The target was a ribosomal protein eL8/eL30/eS12/Gadd45 domain-containing protein from Bacillota.

Target sequence: MTHCARSLQPIMNSKLNSAIGFAMKAGKLVSGDFSVEKTVRARKAKLALIDSEASDNTKDKYRSMCENAGIALIEVEELGRWIGKPGRMIAAATDEQFTTMIKRASAQE

Starting antibody Fv, numbered sequentially along each chain: VH: QITLKESGPTLVKPTQTLTLTCTFSGFSLETDFVVISWIRQPPGKALEWLASIMWEDAKMYNPSLKSRLTVTKDTSKNQVVLTMTNMDPVDTATYYCARLINFRLSYWGQGTLVTVSS VL: DIQMTQSPSSLSTSVGDRVTITCRASQDIGRDLAWYQQKPGKAPKLLIYDASTLQSGVASRFSGSGSGTDFTFTISSLQPEDVATYFCQQDDRFPNTFGQGTKLEIK

A model of the two together, with the target as the first chain:
Amino acid sequence: MTHCARSLQPIMNSKLNSAIGFAMKAGKLVSGDFSVEKTVRARKAKLALIDSEASDNTKDKYRSMCENAGIALIEVEELGRWIGKPGRMIAAATDEQFTTMIKRASAQE
Amino acid sequence: QITLKESGPTLVKPTQTLTLTCTFSGFSLETDFVVISWIRQPPGKALEWLASIMWEDAKMYNPSLKSRLTVTKDTSKNQVVLTMTNMDPVDTATYYCARLINFRLSYWGQGTLVTVSS
Amino acid sequence: DIQMTQSPSSLSTSVGDRVTITCRASQDIGRDLAWYQQKPGKAPKLLIYDASTLQSGVASRFSGSGSGTDFTFTISSLQPEDVATYFCQQDDRFPNTFGQGTKLEIK
């Protein structure tokens, strides 16, 4: 709750949240269980993002799926908020430059 | 105080390459979350987004113009450079650079009119 | 690409009048819409973002509303300094696209 709600700048997002938002606006994220699973199985996903509040069963499903596909899975707080689709628990990046931006932003945490 | 200013030629002949420089102050390209966009406005017409360059050197181009556009940055000079190849009279427009903050174009340069004419 | 259509294309009205300009997106853009003011020979100035949020330093007579595909921009009481062209812009997805503008004149 405290990580993204308060800023001395007018409505500044964190580096990670901004990277996720730009990837979505660029059409380089898919979101939702069906779309993400399809994209990962088609070997088009380069990175997956999962909401930290997703159920343990959902997390286990995507950990296994991403491990089998050889892609990273990053836990993100309030994922649906940052992609502009409230309630979405899972997303996948399909683009190398946005994948790099997101991975580097998450590693600085 | 954040400022941006466009510079480059004001008259270009058809087929030539246009190079415009956006020089800015009051922030650094080394700062996270900096996004600089190029937008143009033909006389009396709607604004058209051309390109954006982001932190980590990520770039976005308008698909209808992508083959003609290159955007780069020079962090030591606080500059972003737009290159547009094969200019045509329909490309006559005022060209702006602008800074995005939280996905909105909050700070604009004054613009520079580029006329493409024989 | 998302097309943004503004109405009317021009409007002439009196100081003190209420002004309403509409903007329609060809696809659902949620609330990812901004309104700009542009005076002749000047760069656009951001007035409203996220459909209804007033940019810092912008007069309270300006307001916006709407979501999805239909958006409205309002000046509650027109002032002489409000003579300008007004644009909507969607920032829901790239390429970001702009309305063709509404030229506002007094009288």

All structures and binding changes described here were predicted by computation, not measured.

## Light Arg93Gln

Light Arg93, in CDR-L3, only grazed target Lys25. The predicted interaction with the target was unaffected by the mutation to glutamine, so the starting design remained the template. Gln93 stayed just as marginal, suggesting that the positive charge contributed little. Elsewhere, heavy Glu56 lost its salt bridge to target Lys15 at no apparent cost.

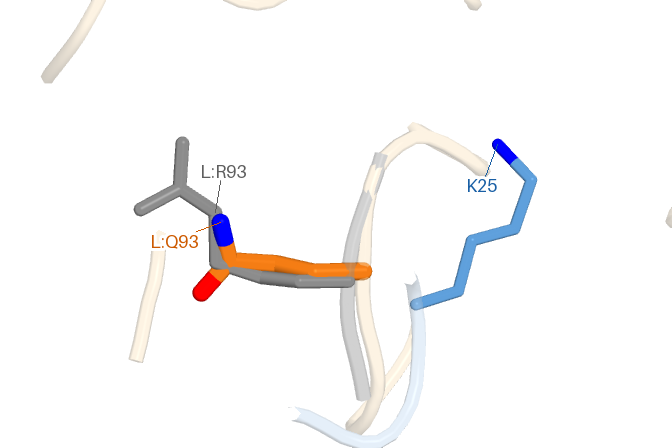
Light Arg93Gln beside target Lys25, with the old side chain in gray, the new one in orange and the target in blue. These views use one predicted model apiece and draw its polar contacts as dashes; a bond that most other predictions lack is treated as absent in the text.

## Light Asp92Ala

The neighbouring light Asp92 also lay at the fringe of target Lys25. With Asp92Ala, the antibody was predicted to hold the target about as firmly, and the template was kept. Alanine made the same glancing contact, so this carboxylate was probably not an important partner for the lysine.

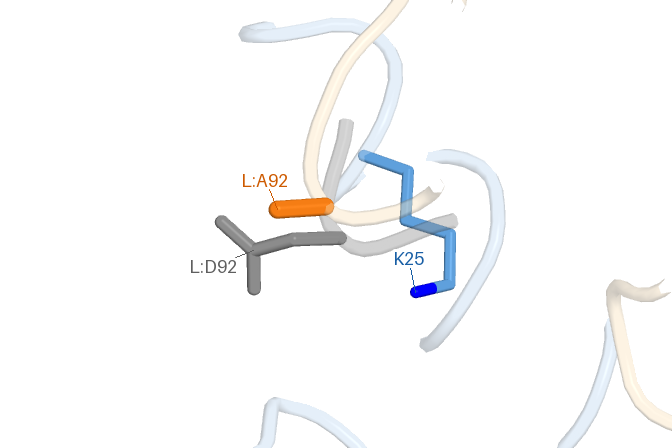
Light Asp92Ala with target Lys25.

## Heavy Phe103Leu

Heavy Phe103, in CDR-H3, lay against Gly21, Phe22 and Lys25 on a target helix. Here leucine lowered predicted binding and was not retained. It kept Phe22 and Lys25 but lost Gly21, and the pose shifted. Heavy Trp55, Glu56 and Ala58 also parted from target Phe22, Lys15 and Met101, respectively. A flat ring probably covers the shallow surface over a glycine better than a branched side chain does.

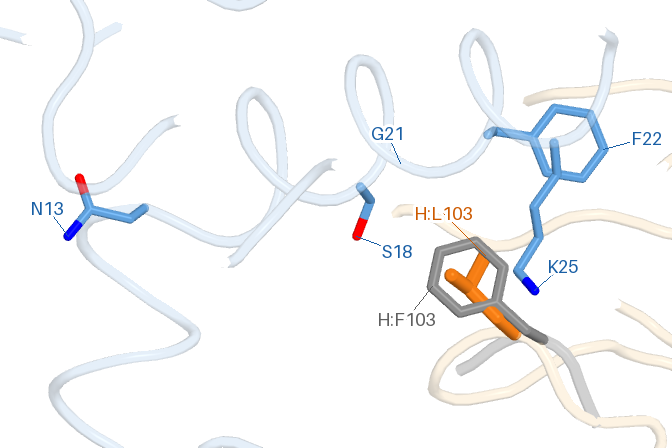
Heavy Phe103Leu with target Ser18, Gly21, Phe22 and Lys25.

## Heavy Asp57Gly

Heavy Asp57, in CDR-H2, just brushed target Gln97. The modelled complex bearing Asp57Gly was likely no different in strength from that of the template, which stayed in place. Glycine made no consistent contact, and the salt bridge from heavy Glu56 to target Lys15 again seemed dispensable.

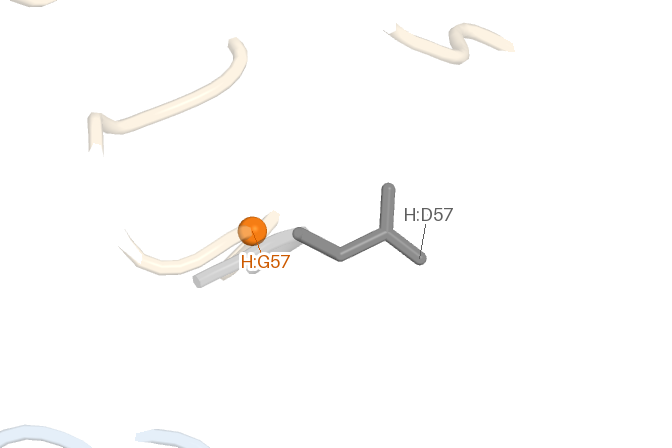
Heavy Asp57Gly, with no target residue near enough to be drawn.

## Heavy Phe33Asp

Heavy Phe33, in CDR-H1, rested on target Met12, Ser14 and Lys15. The predicted interaction benefited from Phe33Asp, and this candidate became the template. Aspartate touched only Lys15, which lost its salt bridge to heavy Glu56. A small acid may suit this partly polar, positively charged patch better than a bulky ring, although the contacts alone did not explain the gain.

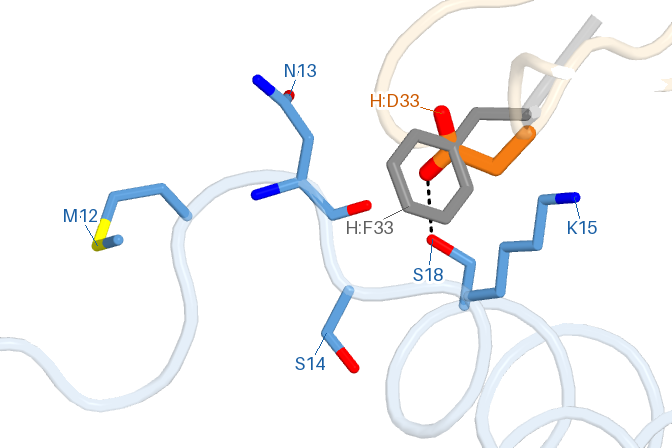
Heavy Phe33Asp with target Met12, Ser14 and Lys15.

## Heavy Met60Val

Heavy Met60, in CDR-H2, spanned target Ala26 and Phe98. With valine there, the antibody was expected to hold on just as firmly, and the template kept methionine. The shorter side chain reached only Phe98, while heavy Glu56 picked up target Thr100 and heavy Trp55 lost target Phe22. A modest aliphatic residue appeared to be enough.

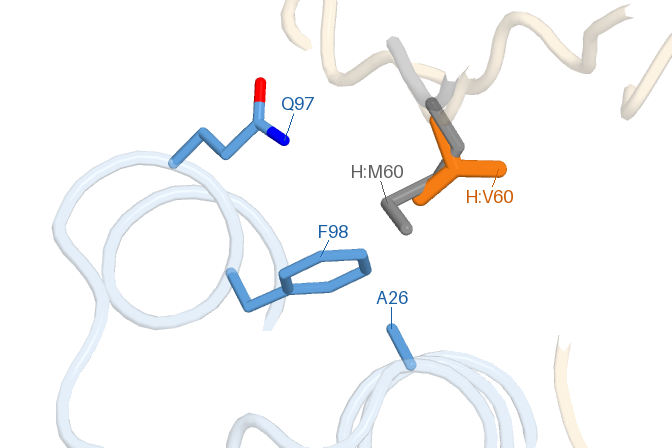
Heavy Met60Val with target Ala26, Gln97 and Phe98.

## Heavy Val35Pro

Heavy Val35, in CDR-H1, was one of several side chains around target Phe22. Proline raised predicted binding and joined Asp33 in the template. It too sat against Phe22, while heavy Asp33 lost its contact with target Lys15. The compact ring may fit more snugly or restrain the backbone usefully, but no new contact accounted for the improvement.

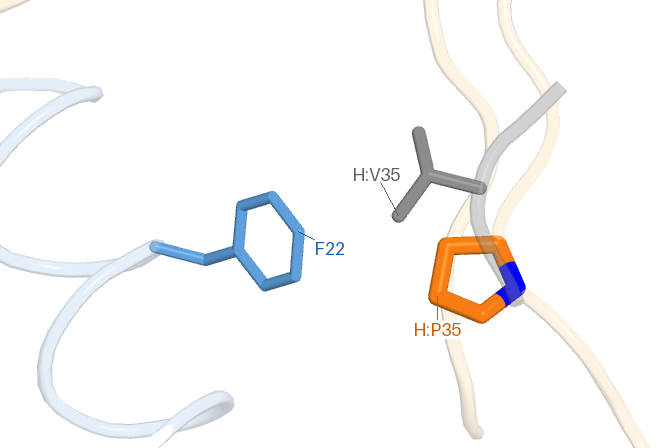
Heavy Val35Pro with target Phe22.

## Heavy Met60Phe

This candidate put phenylalanine in place of heavy Met60, which still touched target Ala26 and Phe98. The complex was predicted to be far looser than with the template, and the mutation was dropped. Phe60 kept only Phe98, heavy Met54 lost its own contact with that residue, and the salt bridge from light Asp32 to target Lys25 broke. Since valine had given up Ala26 harmlessly, the likelier trouble was a rigid ring disturbing the surrounding interface.

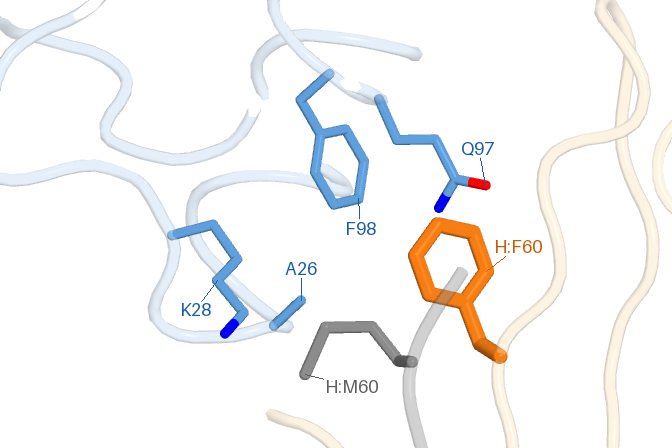
Heavy Met60Phe with target Ala26, Lys28, Gln97 and Phe98.

## Light Asp32Trp

Light Asp32, in CDR-L1, formed a salt bridge with target Lys25. The computed interaction suffered badly in the tryptophan variant, so aspartate stayed. Trp32 found no stable partner on the target and no other contacts changed, pointing to the lost charge pair as the likely cause.

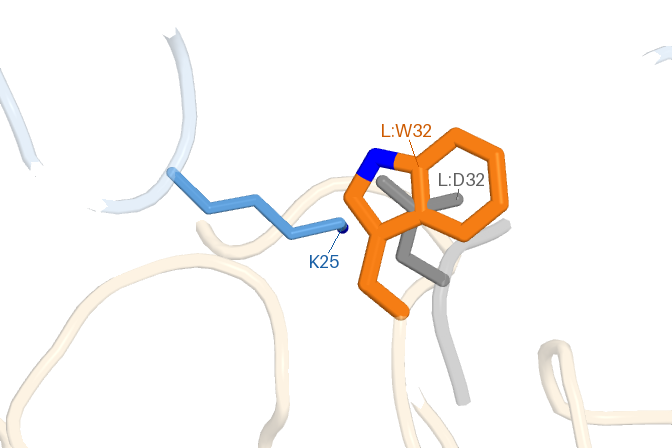
Light Asp32Trp with target Lys25.

## Light Arg93Tyr

Light Arg93, still only skimming target Lys25, was next replaced by tyrosine. The antibody was predicted to hold the target less firmly, and the template was unchanged. Tyrosine made the same faint contact, leaving the decline unexplained. Given that glutamine was tolerated, aromatic bulk was a more plausible cause than loss of charge.

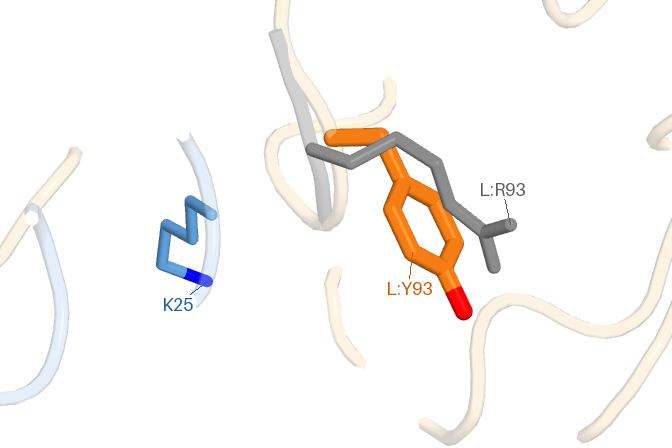
Light Arg93Tyr with target Lys25.

## Light Arg93Ser

Serine was then tried in place of light Arg93, at the edge of target Lys25. It kept predicted binding steady and was not carried forward. Ser93 also hardly met the lysine, consistent with a peripheral position that accepts polar side chains of different lengths.

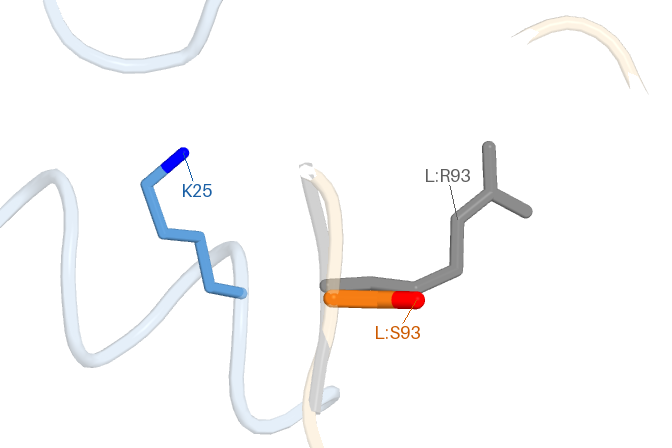
Light Arg93Ser with target Lys25.

## Heavy Asn102Arg

In the template, heavy Asn102 of CDR-H3 hydrogen-bonded to target Ser18. The complex bearing Asn102Arg was predicted to be about as tight, so asparagine remained. Arginine gave up the hydrogen bond and lay against target Trp82, perhaps trading one modest interaction for another.

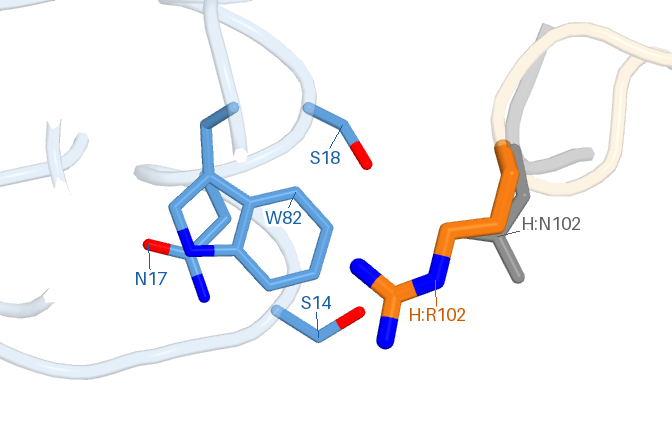
Heavy Asn102Arg with target Ser14, Asn17, Ser18 and Trp82.

## Heavy Pro35Gly

Heavy Pro35 sat against target Phe22. The predicted interaction suffered greatly on mutation to glycine, and proline was kept. Gly35 had no lasting contact with the target, and heavy Phe103 lost target Ser18, although heavy Asp33 regained target Lys15. Removing the side chain probably left a gap beside Phe22 and loosened the backbone.

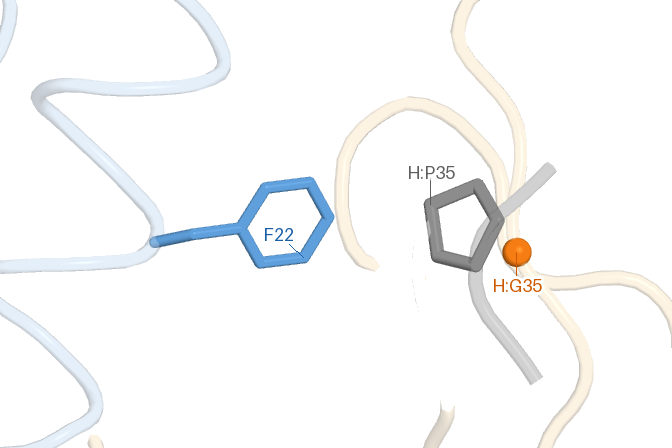
Heavy Pro35Gly with target Phe22.

## Heavy Pro35Leu

Leucine placed a larger side chain where heavy Pro35 met target Phe22. With it, the antibody was predicted to hold the target far less firmly, and the template stood. Leu35 still touched Phe22, and heavy Asp33 even gained contacts with target Ser14 and Lys15 and a hydrogen bond to target Ser18. The contacts did not explain the drop, but the series suggested a tight space: glycine too small, leucine too large, valine workable and proline the closest fit.

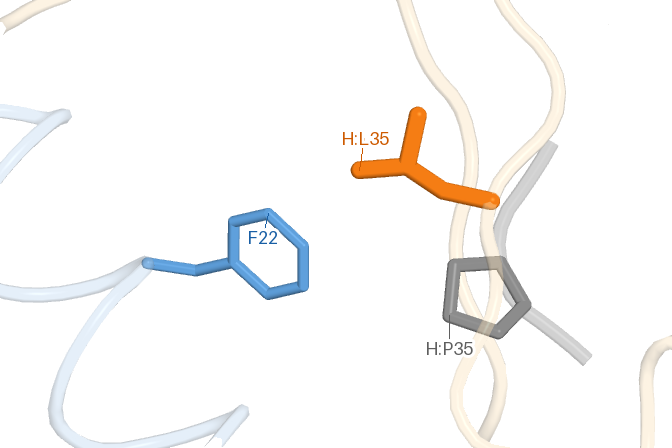
Heavy Pro35Leu with target Phe22.

## Heavy Phe103Trp

Heavy Phe103 now covered target Ser18, Gly21, Phe22 and Lys25. Here tryptophan sharply lowered predicted binding and was discarded. It kept all but Ser18, yet the pose moved, separating heavy Pro35, Met54 and Trp55 from target Phe22, Phe98 and Ser18, respectively. A new contact from heavy Met54 to target Ser18 and a salt bridge from heavy Asp57 to target Arg104 did not compensate. As leucine had also shifted the pose, phenylalanine's shape seemed to help seat the antibody on the helix.

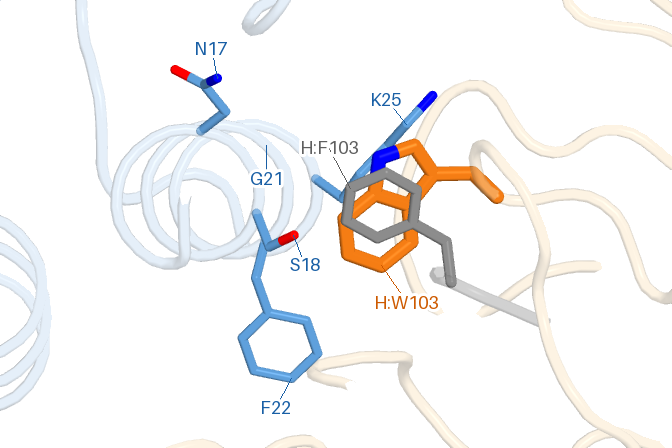
Heavy Phe103Trp with target Ser18, Gly21, Phe22 and Lys25.

## Heavy Met54Phe

Heavy Met54, in CDR-H2, touched target Phe22 and Phe98, which lay on separate helices. The modelled complex bearing Met54Phe was likely tighter, and this candidate became the template. Phenylalanine kept both partners and added target Met101. Its ring probably filled this hydrophobic patch more completely while complementing the target's aromatics.

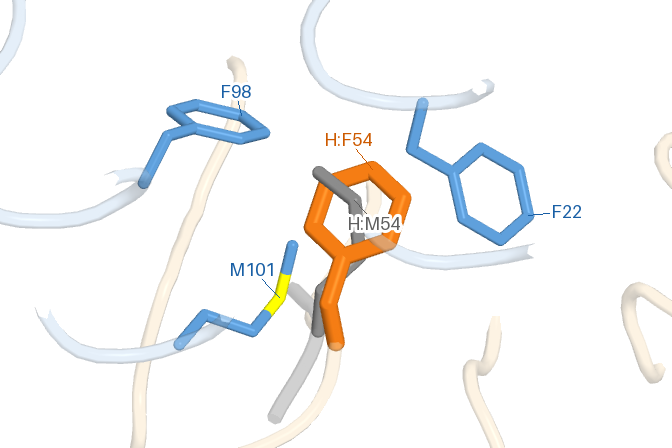
Heavy Met54Phe with target Phe22, Phe98 and Met101.

## Heavy Phe54Gln

Heavy Phe54, nestled among target Phe22, Phe98 and Met101, was changed to glutamine. The predicted interaction suffered severely, so phenylalanine stayed. Gln54 reached Phe22 and Met101 but not Phe98, and burying a polar amide among these nonpolar side chains was probably costly.

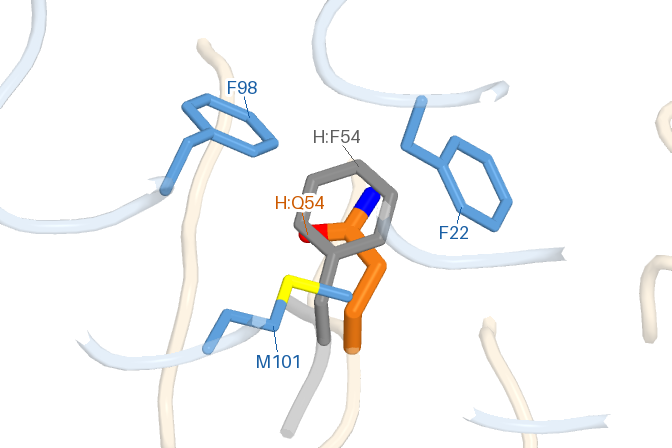
Heavy Phe54Gln with target Phe22, Phe98 and Met101.

## Heavy Phe54Arg

Arginine introduced a charge where heavy Phe54 met target Phe22, Phe98 and Met101. With it, the antibody was expected to hold the target much less firmly, and the template was retained. The candidate could not be placed reliably on the target, so its contacts were unknown. A charged group would presumably be hard to accommodate in this hydrophobic patch.

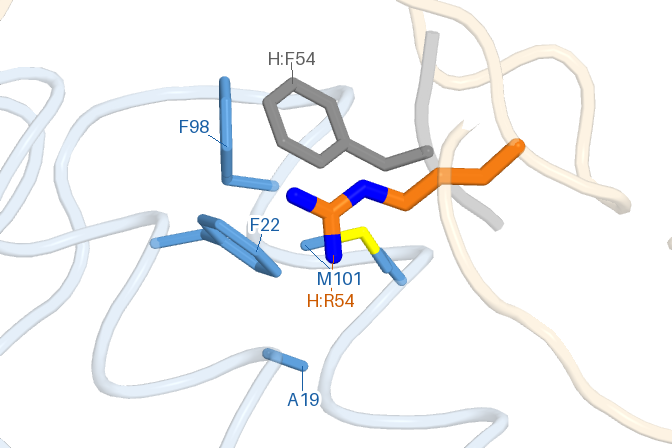
Heavy Phe54Arg laid onto the template's pose, with target Ala19, Phe22, Phe98 and Met101.

## The resulting design

The best design carried heavy Phe33Asp, Val35Pro and Met54Phe with an unchanged light chain. It was predicted to bind far better than the start, and its interface was modelled with confidence.

Final sequence: VH: QITLKESGPTLVKPTQTLTLTCTFSGFSLETDDVPISWIRQPPGKALEWLASIFWEDAKMYNPSLKSRLTVTKDTSKNQVVLTMTNMDPVDTATYYCARLINFRLSYWGQGTLVTVSS VL: DIQMTQSPSSLSTSVGDRVTITCRASQDIGRDLAWYQQKPGKAPKLLIYDASTLQSGVASRFSGSGSGTDFTFTISSLQPEDVATYFCQQDDRFPNTFGQGTKLEIK

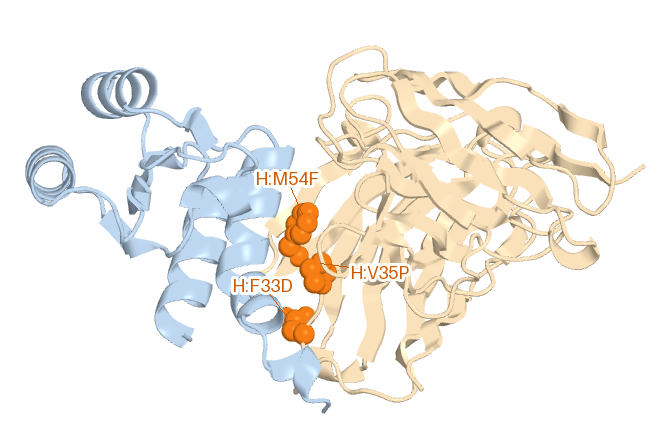
The whole final complex, with the target in pale blue, the antibody in pale orange and the side chains that differ from the start as orange spheres.

## What the target wants from a binder

The predictions favored a closely fitted hydrophobic surface around target Phe22, Phe98 and Met101. That meant phenylalanine at heavy 54, a compact proline at heavy 35, and phenylalanine at heavy 103 reaching over target Gly21. Heavy 60 accepted either methionine or valine. Heavy Trp55, heavy Leu100 and light Phe94 completed the cluster, though they were never varied.

Around this core, the predictions favored an acid at light 32 to pair with target Lys25, and aspartate over phenylalanine at heavy 33, even though Asp33 ended with no steady contact. The final model also showed an untested salt bridge from heavy Glu56 to target Arg104. Heavy 57 and 102 and light 92 and 93 each tolerated some change without gain.

They disfavored polar or charged residues at heavy 54, the smaller and larger replacements tried at heavy 35 and 103, and added aromatic bulk at heavy 60, light 32 and light 93. An extra ring helped only at heavy 54, where the target's hydrophobic patch appeared to have room for it.